# Reshaping a nanobody against ChaB

The target is the archaeal cation transport regulator ChaB, possibly a single domain of it.

Target sequence: MPWNSTEDLPEDIRTNLPSKAQEIFLNAFNSAWTGPCKDKASERDPCAFQRAWDAVKNLYRQEGDNWVSKDSITACPVSYS

Starting nanobody, numbered sequentially along the chain: QVQLQESGGGLVQPGGSLRLSCAASGSISDDDLVGWYRQAPGKQREPVAISLAPGINVYAEPVKGRFTISRDNAQNKVYLQMNSLKPEDTAVYYCWLWNASTGETSWGQGTQVTVSS

Predicted starting complex, target first:
Amino acid sequence: MPWNSTEDLPEDIRTNLPSKAQEIFLNAFNSAWTGPCKDKASERDPCAFQRAWDAVKNLYRQEGDNWVSKDSITACPVSYS
Amino acid sequence: QVQLQESGGGLVQPGGSLRLSCAASGSISDDDLVGWYRQAPGKQREPVAISLAPGINVYAEPVKGRFTISRDNAQNKVYLQMNSLKPEDTAVYYCWLWNASTGETSWGQGTQVTVSS
């Protein structure tokens, strides 16, 4: 089910992702849920979760307990392969 | 393709607990998505819990605070701890895995959970 704001996201997402990553998750989930996933019946939510999580992982990586932007021009981005 | 086999279902009284297990035939990666669906008689199959990554889990509203999904990648298993069970939790419960490396989805065959006095 789509959410209206990042404050309505599941607790683990709100507590583990930075606010911009939460916005990416929210927008990707709602877009997928109303678009490519809309005709998936009982698989609609999992379809949207997969696409939203992929969108986050395309732009963010996990660094310890935190998620950091791959595209961020902030202090000391960590490079991993 | 990874094969999934659920176990741990059964008959339980309201307020009781069950722990479902899902054994995978191959390795479960931290990048894989895993989850549980259920289908009650006369209803569509619905998501119950989805683990996006270790420690990042999402639950359907009717089960929040009562059910806990977990992974044991060392044993290639996924679990669903179900507490404070209600008659409306009666359903066939299916394990589900999305393989991040291949993009393939696998489903288990289901295990029956019946909550009745």
């Amino acid at each position: 089910m789509p959410w209206n704001s990042t404050e309505d996201l599941p607790e683990d997402i709100r507590t583990n992702l930075p606010s911009k990553a939460q916005e990416i998750f929210l927008n990707a989930f709602n877009s997928a849920w109303t678009g490519p996933c809309k005709d998936k019946a009982s698989e609609r939510d999992p379809c949207a979760f997969q696409r939203a999580w992929d969108a986050v992982k395309n732009l963010y990586r996990q660094e310890g307990d935190n998620w950091v932007s791959k595209d961020s021009i902030t202090a000391c981005p960590v490079s991993y392969s | 393709q990874v094969q999934l086999q659920e176990s741990g279902g059964g008959l339980v009284q309201p307020g009781g607990s069950l722990r479902l297990s899902c054994a995978a035939s191959g390795s479960i990666s931290d990048d894989d998505l895993v989850g549980w669906y259920r289908q009650a008689p006369g209803k569509q199959r619905e998501p119950v819990a989805i683990s996006l990554a270790p420690g990042i889990n999402v639950y359907a509203e009717p089960v929040k605070g009562r059910f806990t999904i977990s992974r044991d990648n060392a044993q290639n298993k996924v679990y669903l701890q179900m507490n404070s069970l209600k008659p409306e939790d009666t359903a066939v419960y299916y394990c589900w895995l999305w393989n991040a490396s291949t993009g393939e989805t696998s489903w288990g065959q289901g295990t029956q959970v019946t909550v009745s006095s």

Every structure and every change in binding described here is a computed prediction that no measurement has confirmed.

## Round 1: L33R/W98F

What happens if the nanobody's Leu33 in CDR1 becomes arginine and its Trp98 in CDR3 becomes phenylalanine?

Result: The pair is predicted to strengthen binding, and this variant replaces the starting design as the reference.

Leu33 rests against target Gln50, whereas the longer, positively charged Arg33 forms a salt bridge with target Asp54. The smaller ring at 98 gives up most of its contact with Gln50. Elsewhere, binder Tyr37 gains a hydrogen bond to target Glu43, while some hydrophobic packing is lost. The salt bridge plausibly helps, though the substitutions are not tested separately.

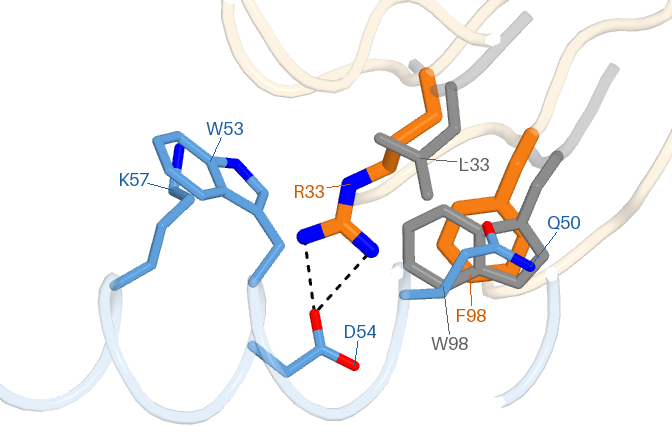
L33R/W98F near target Gln50 and Asp54, with old side chains gray, new ones orange and target residues blue. Throughout, dashed lines are the polar contacts of just the one model drawn; only those that persist from model to model count as bonds in the text.

## Round 2: L52R/N57Y

How does CDR2 respond to arginine at 52 and tyrosine at 57?

Result: Predicted binding weakens sharply, so the reference stays.

In the reference, binder Leu52 lies against target Trp53 and makes a backbone hydrogen bond with it, while binder Asn57 makes one with target Asp12. The variant cannot be placed reliably on ChaB. Burying a charge where leucine sits may be costly.

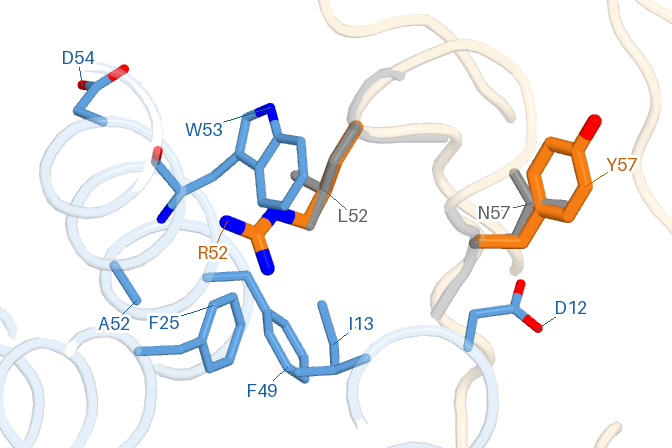
L52R/N57Y, overlaid on the reference pose, near target Asp12, Phe49 and Trp53.

## Round 3: I50V/I56V

Suppose Ile50 and Ile56 in CDR2 each lose a carbon to become valine. Does it matter?

Result: This is predicted to weaken binding greatly, and both isoleucines are kept.

Ile50 meets target Pro46, and Ile56 meets target Asn16 and Trp53. Valine is also hydrophobic but may fall short of these partners. With no dependable model of the variant complex, that remains an inference.

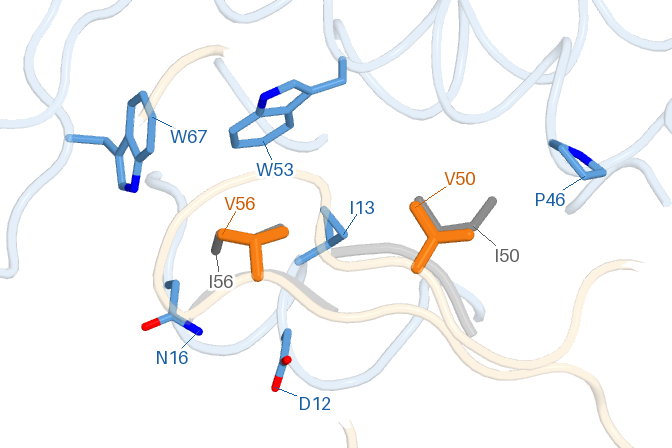
I50V/I56V, overlaid on the reference pose, near target Asn16, Pro46 and Trp53.

## Round 4: A53Y/A100S

What follows from replacing alanine with tyrosine at 53 in CDR2 and with serine at 100 in CDR3?

Result: Binding is predicted to strengthen, and both substitutions enter the reference.

Binder Ala53 touches target Trp53, while Tyr53 extends to target Trp67 as well. Binder Arg33 gains a hydrogen bond to target Gln50, although binder Leu52 loses its backbone hydrogen bond. Position 100 makes no lasting contact before or after, so added aromatic packing is the likelier explanation.

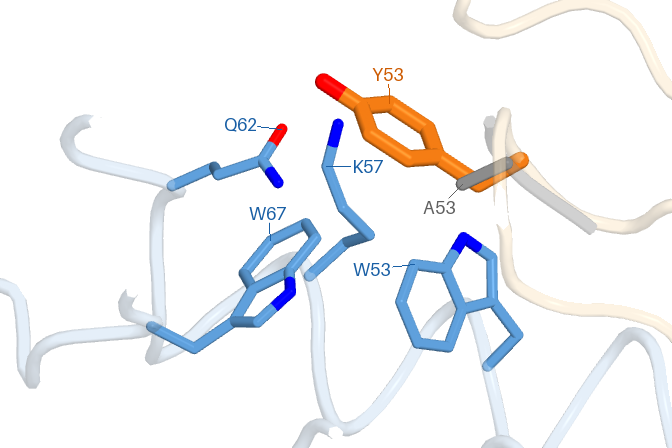
A53Y beside target Trp53, Gln62 and Trp67.

## Round 5: R33F/N57I

What if Arg33 in CDR1 and Asn57 in CDR2 both turn hydrophobic?

Result: The change is predicted to weaken binding substantially and is not carried forward.

Phe33 lies against target Phe49, Gln50 and Trp53, but cannot reproduce arginine's salt bridge or hydrogen bond. Ile57 preserves the backbone bond to target Asp12. The nanobody also shifts, breaking framework hydrogen bonds to target Ser42 and Glu43. The extra packing apparently does not repay these polar losses.

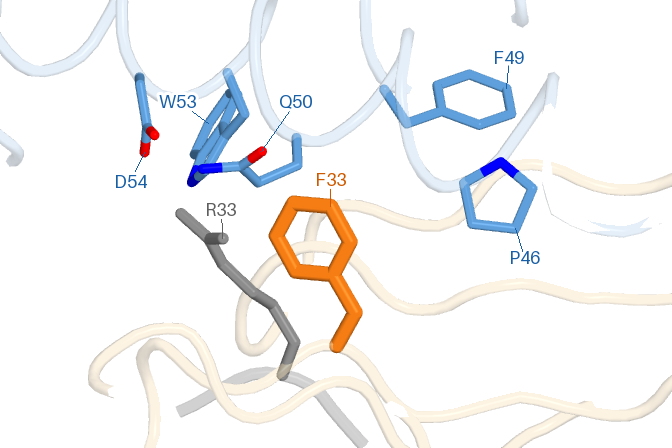
R33F among target Phe49, Gln50, Trp53 and Asp54.

## Round 6: D31M/F98L

Which way does binding move with methionine at 31 in CDR1 and leucine at 98 in CDR3?

Result: It is predicted to weaken markedly, leaving the reference unchanged.

Binder Asp31 forms a salt bridge with target Lys57, which neutral methionine cannot do. Since Phe98 only grazes target Gln50, the missing charge is the more obvious suspect, but the variant yields no trustworthy complex to inspect.

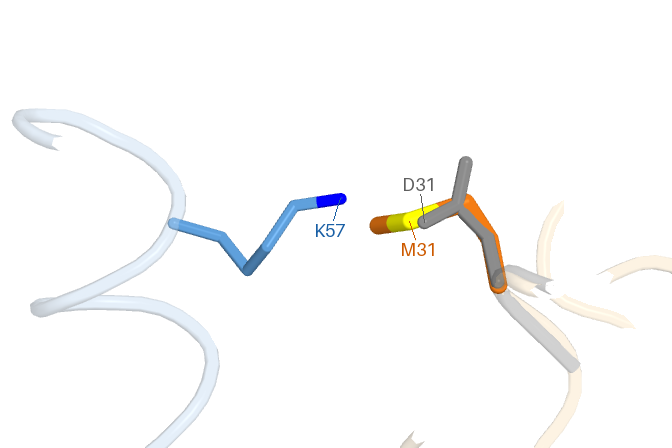
D31M, overlaid on the reference pose, near target Lys57.

## Round 7: L52F/G55P

What do phenylalanine at 52 and proline at 55 do for CDR2?

Result: Together they are predicted to weaken binding severely, and neither is kept.

Leu52 fits against target Phe49, Gln50 and Trp53, while Gly55 skims target Asp12 and Asn16. The variant's placement is uncertain. A rigid ring might crowd leucine's site, or proline might forbid a backbone shape that glycine allows.

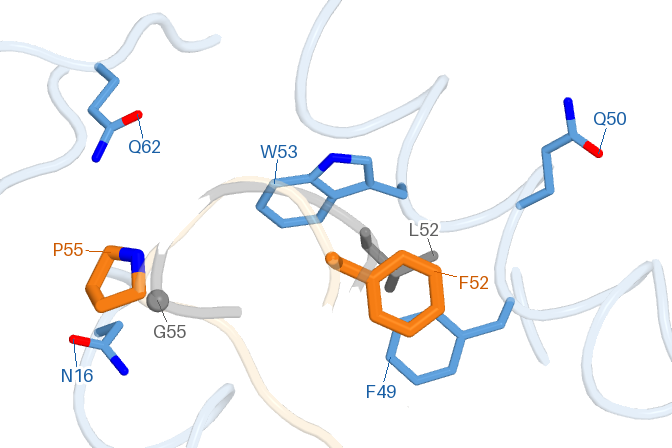
L52F/G55P near target Asn16, Phe49 and Trp53.

## Round 8: R33L/Y53A

What happens when binder positions 33 and 53 return to their starting residues?

Result: Predicted binding becomes much weaker, so the reference holds.

Leu33 still touches target Gln50, but the hydrogen bond there and the salt bridge to target Asp54 disappear. Ala53 keeps target Trp53 and loses Trp67. Binder Asp31 also trades its salt bridge with target Lys57 for a backbone hydrogen bond. Both charge pairing and aromatic coverage may contribute to the loss.

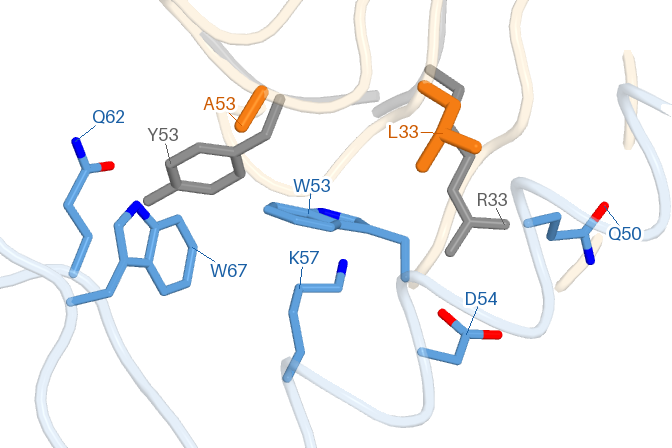
R33L/Y53A near target Gln50, Trp53, Asp54 and Trp67.

## Round 9: I56A/F98W

How does a smaller residue at 56 in CDR2 combine with a larger ring at 98 in CDR3?

Result: The combination is predicted to weaken binding greatly and is set aside.

No convincing bound arrangement emerges. Alanine probably cannot fill Ile56's place against target Asn16 and Trp53. Tryptophan at 98 seems less suspect, because the starting design accommodates it beside target Gln50.

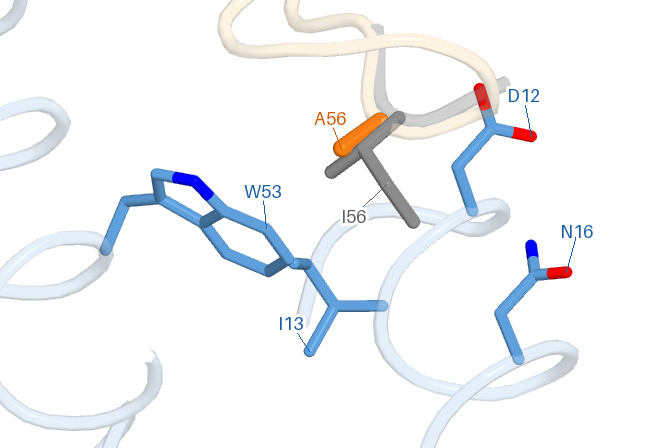
I56A, overlaid on the reference pose, near target Asn16 and Trp53.

## Round 10: L52N/V58M

Consider asparagine at 52 and methionine at 58, both in CDR2. What should we expect?

Result: A large weakening of binding is predicted, and the reference remains.

Asparagine would put a polar amide where Leu52 meets the rings of target Phe49 and Trp53. Methionine would need more room than Val58 takes against target Pro10 and Phe49. Either could spoil the fit, but the modelled complex is too uncertain to say which.

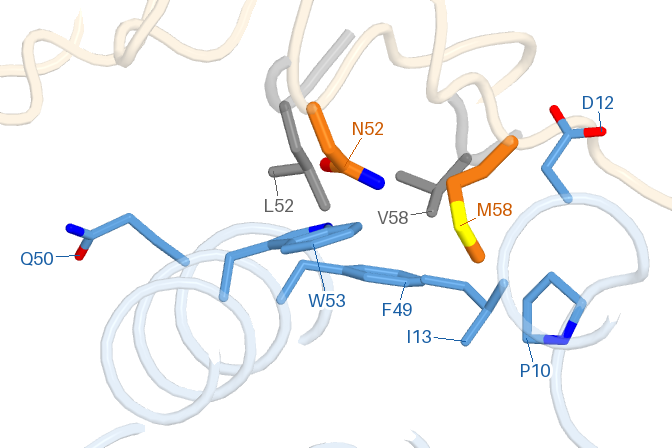
L52N/V58M near target Pro10, Phe49 and Trp53.

## Round 11: I50P/F98M

What comes of proline at 50 in CDR2 with methionine at 98 in CDR3?

Result: These substitutions are predicted to weaken binding sharply, so both are dropped.

Ile50 contacts target Pro46, whereas Phe98 only brushes target Gln50. Proline removes a backbone hydrogen-bond donor and may distort the strand leading into the CDR2 loop, although there is no reliable structure to check.

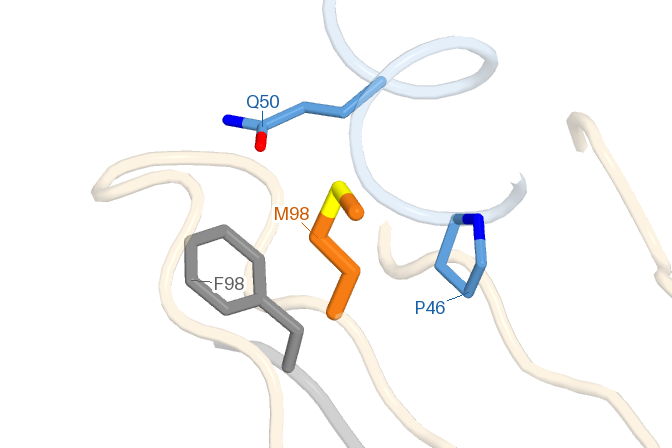
F98M near target Pro46 and Gln50.

## Round 12: Y53A/G55Y

What if the CDR2 tyrosine moves from position 53 to 55?

Result: The move is predicted to weaken binding considerably, and the reference stands.

Ala53 retains contact with target Trp53 but no longer reaches Trp67. Tyr55, like glycine before it, hardly engages target Asp12 and Asn16. Binder Leu52 regains its backbone hydrogen bond but loses target Phe49, and binder Arg33 approaches the like charge of target Lys57. The ring's value seems to depend on where it sits.

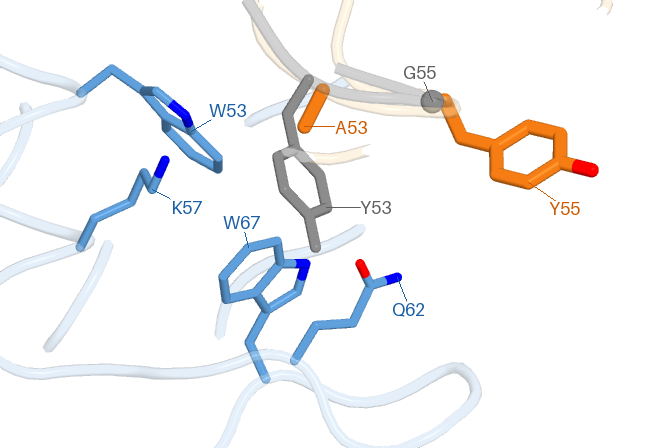
Y53A/G55Y with target Trp53, Lys57 and Trp67.

## Round 13: G55V/I56Q

How do valine at 55 and glutamine at 56 suit CDR2?

Result: Binding is predicted to be far weaker, and neither is adopted.

Valine restricts the backbone where Gly55 passes target Asp12 and Asn16. Glutamine brings a polar group to the spot where Ile56 leans on target Asn16 and Trp53. Both are plausible costs, but the variant finds no well-defined position on ChaB.

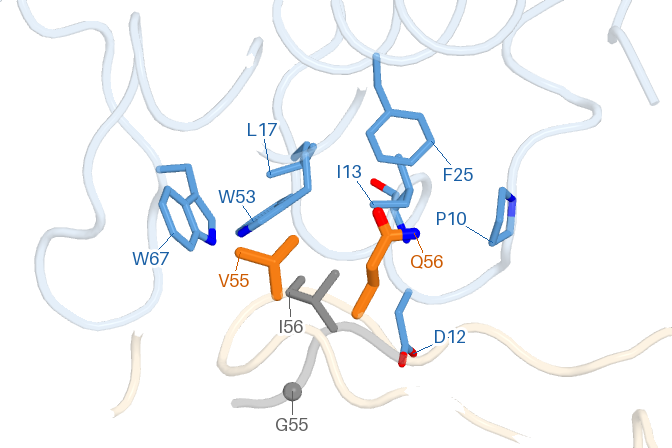
G55V/I56Q, overlaid on the reference pose, near target Asp12, Ile13 and Trp53.

## Round 14: D31Y/Y53R

What is the effect of tyrosine at 31 in CDR1 and arginine at 53 in CDR2?

Result: The pair is predicted to weaken binding steeply, so the reference is retained.

This removes both the carboxylate paired with target Lys57 and the ring lying against target Trp53 and Trp67. Arg53 might also be repelled by that lysine, though the new contacts cannot be established.

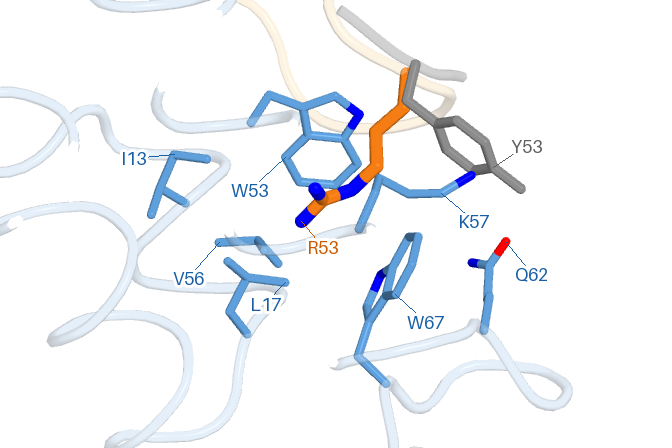
Y53R, overlaid on the reference pose, near target Trp53, Lys57 and Trp67.

## Round 15: I56P/W96Y

Now take proline at 56 in CDR2 and tyrosine at 96 in CDR3. Which way does it go?

Result: Predicted binding weakens greatly, and the variant is discarded.

Binder Trp96 has only glancing contact with target Gln50, while Ile56 is seated against target Asn16 and Trp53. Proline could disturb both that packing and the loop's shape, a tentative reading without a credible bound model.

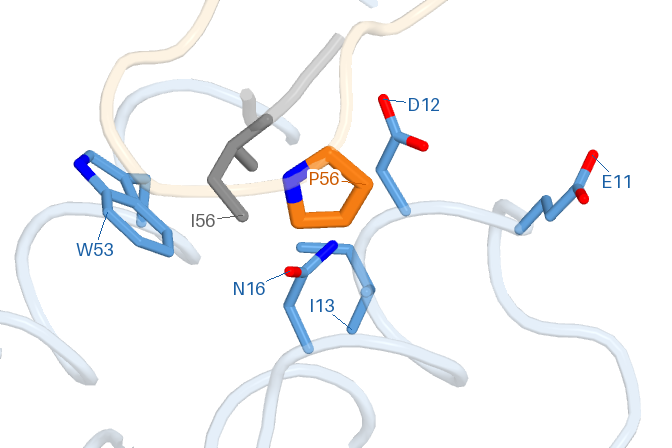
I56P, overlaid on the reference pose, near target Asp12, Asn16 and Trp53.

## Round 16: I56W/F98I

What about tryptophan at 56 in CDR2 alongside isoleucine at 98 in CDR3?

Result: This is predicted to weaken binding by a wide margin, and the reference carries on.

Phe98 has little contact with target Gln50 to lose, but tryptophan may be too bulky for Ile56's niche by target Asn16 and Trp53. How the variant would dock is unresolved.

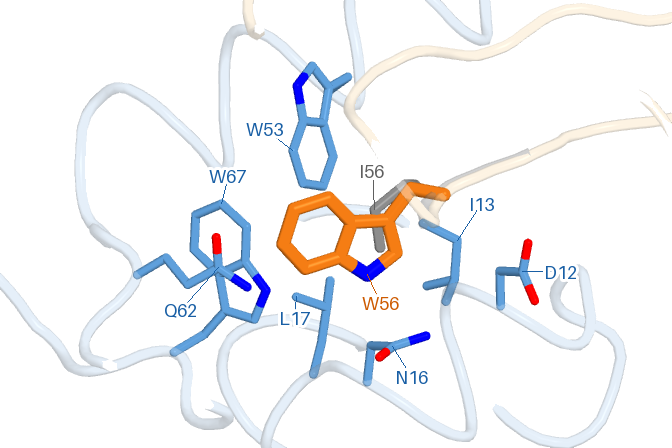
I56W, overlaid on the reference pose, near target Asn16, Trp53 and Trp67.

## Round 17: I50L/F98W

How does the nanobody fare with leucine at 50 in CDR2 and tryptophan at 98 in CDR3?

Result: The pair is predicted to strengthen binding, and this variant becomes the reference.

Leu50 meets target Pro46 as isoleucine does, and Trp98, like phenylalanine, only grazes target Gln50. The contacts do not explain the gain. Tryptophan's acceptability here does point to I56A as the likelier problem in round 9.

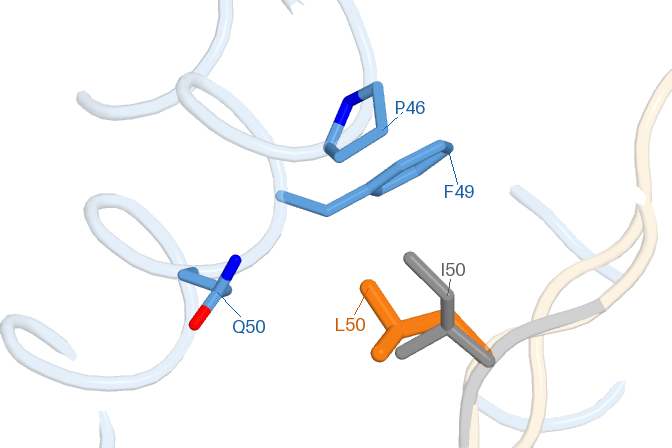
I50L beside target Pro46, Phe49 and Gln50.

## Round 18: R33L/Y53A

With Leu50 and Trp98 in the binder, what does restoring Leu33 and Ala53 do?

Result: It is predicted to weaken binding heavily, so Arg33 and Tyr53 stay.

As in round 8, the polar links to target Gln50 and Asp54 vanish along with the contact to target Trp67. Binder Tyr37 also lets go of target Glu43. New packing by Leu50, Leu52 and Trp98, against target Phe49, Phe25 and Gln50 respectively, apparently cannot compensate.

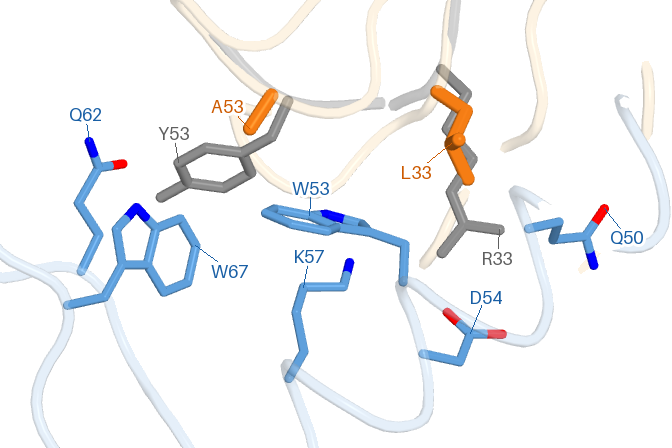
R33L/Y53A with target Gln50, Trp53, Asp54 and Trp67.

## Round 19: R33K/Y53Q

What happens with lysine at 33 in CDR1 and glutamine at 53 in CDR2?

Result: Binding is predicted to weaken greatly, and the reference is unchanged.

Lys33 keeps the salt bridge to target Asp54 and still touches target Gln50, but without the hydrogen bond. Gln53 contacts target Trp53 and Trp67 and adds a hydrogen bond to target Gln62. Such similar contacts hardly explain so large a loss. Arginine's flat guanidinium group or tyrosine's ring may offer a fit that the replacements lack.

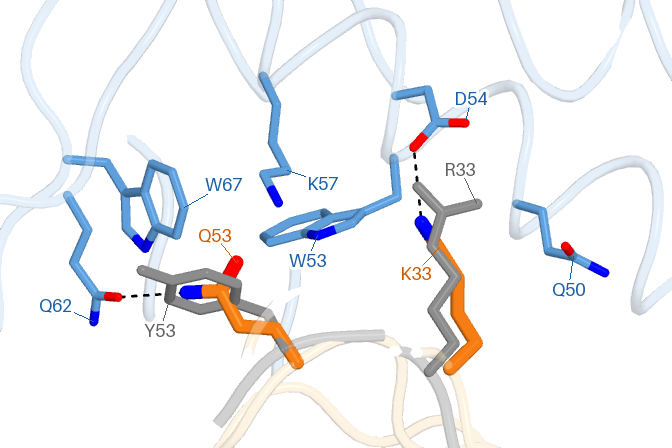
R33K/Y53Q near target Gln50, Trp53, Asp54, Gln62 and Trp67.

## What ChaB wants from a binder

The best design overall comes from round 17 and carries L33R/I50L/A53Y/A100S, with Trp98 restored. It is predicted to bind far more strongly than the starting nanobody, through a confidently modelled interface.

Final sequence: QVQLQESGGGLVQPGGSLRLSCAASGSISDDDRVGWYRQAPGKQREPVALSLYPGINVYAEPVKGRFTISRDNAQNKVYLQMNSLKPEDTAVYYCWLWNSSTGETSWGQGTQVTVSS

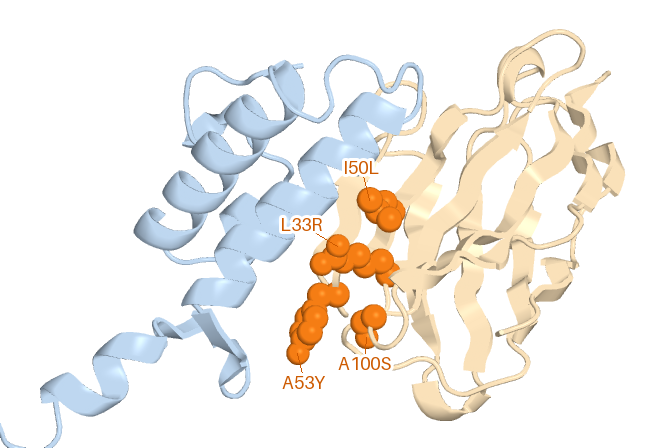
The final complex, with ChaB pale blue, the nanobody pale orange and the L33R/I50L/A53Y/A100S side chains as orange spheres.

The predictions favor a hydrophobic CDR2 surface fitted around target Phe49 and Trp53. Binder Leu52, Ile56 and Val58 supply aliphatic side chains there, Leu50 covers target Pro46, and the ring of binder Tyr53 spans target Trp53 and Trp67.

Around this core, they favor complementary polar groups. In CDR1, Asp31 pairs with target Lys57, and Arg33 engages target Asp54 and Gln50. Binder Asn57 makes a backbone hydrogen bond with target Asp12, while framework Tyr37 and Arg45 hydrogen-bond to target Glu43 and Ser42 respectively. CDR3 makes little direct contact.

The predictions disfavor removing the CDR1 charges, giving up the ring at binder position 53, making 52 polar or bulkier, changing the size or polarity of 56, replacing Gly55, and adding proline to CDR2. Because every round pairs its substitutions, these preferences for individual positions remain inferences.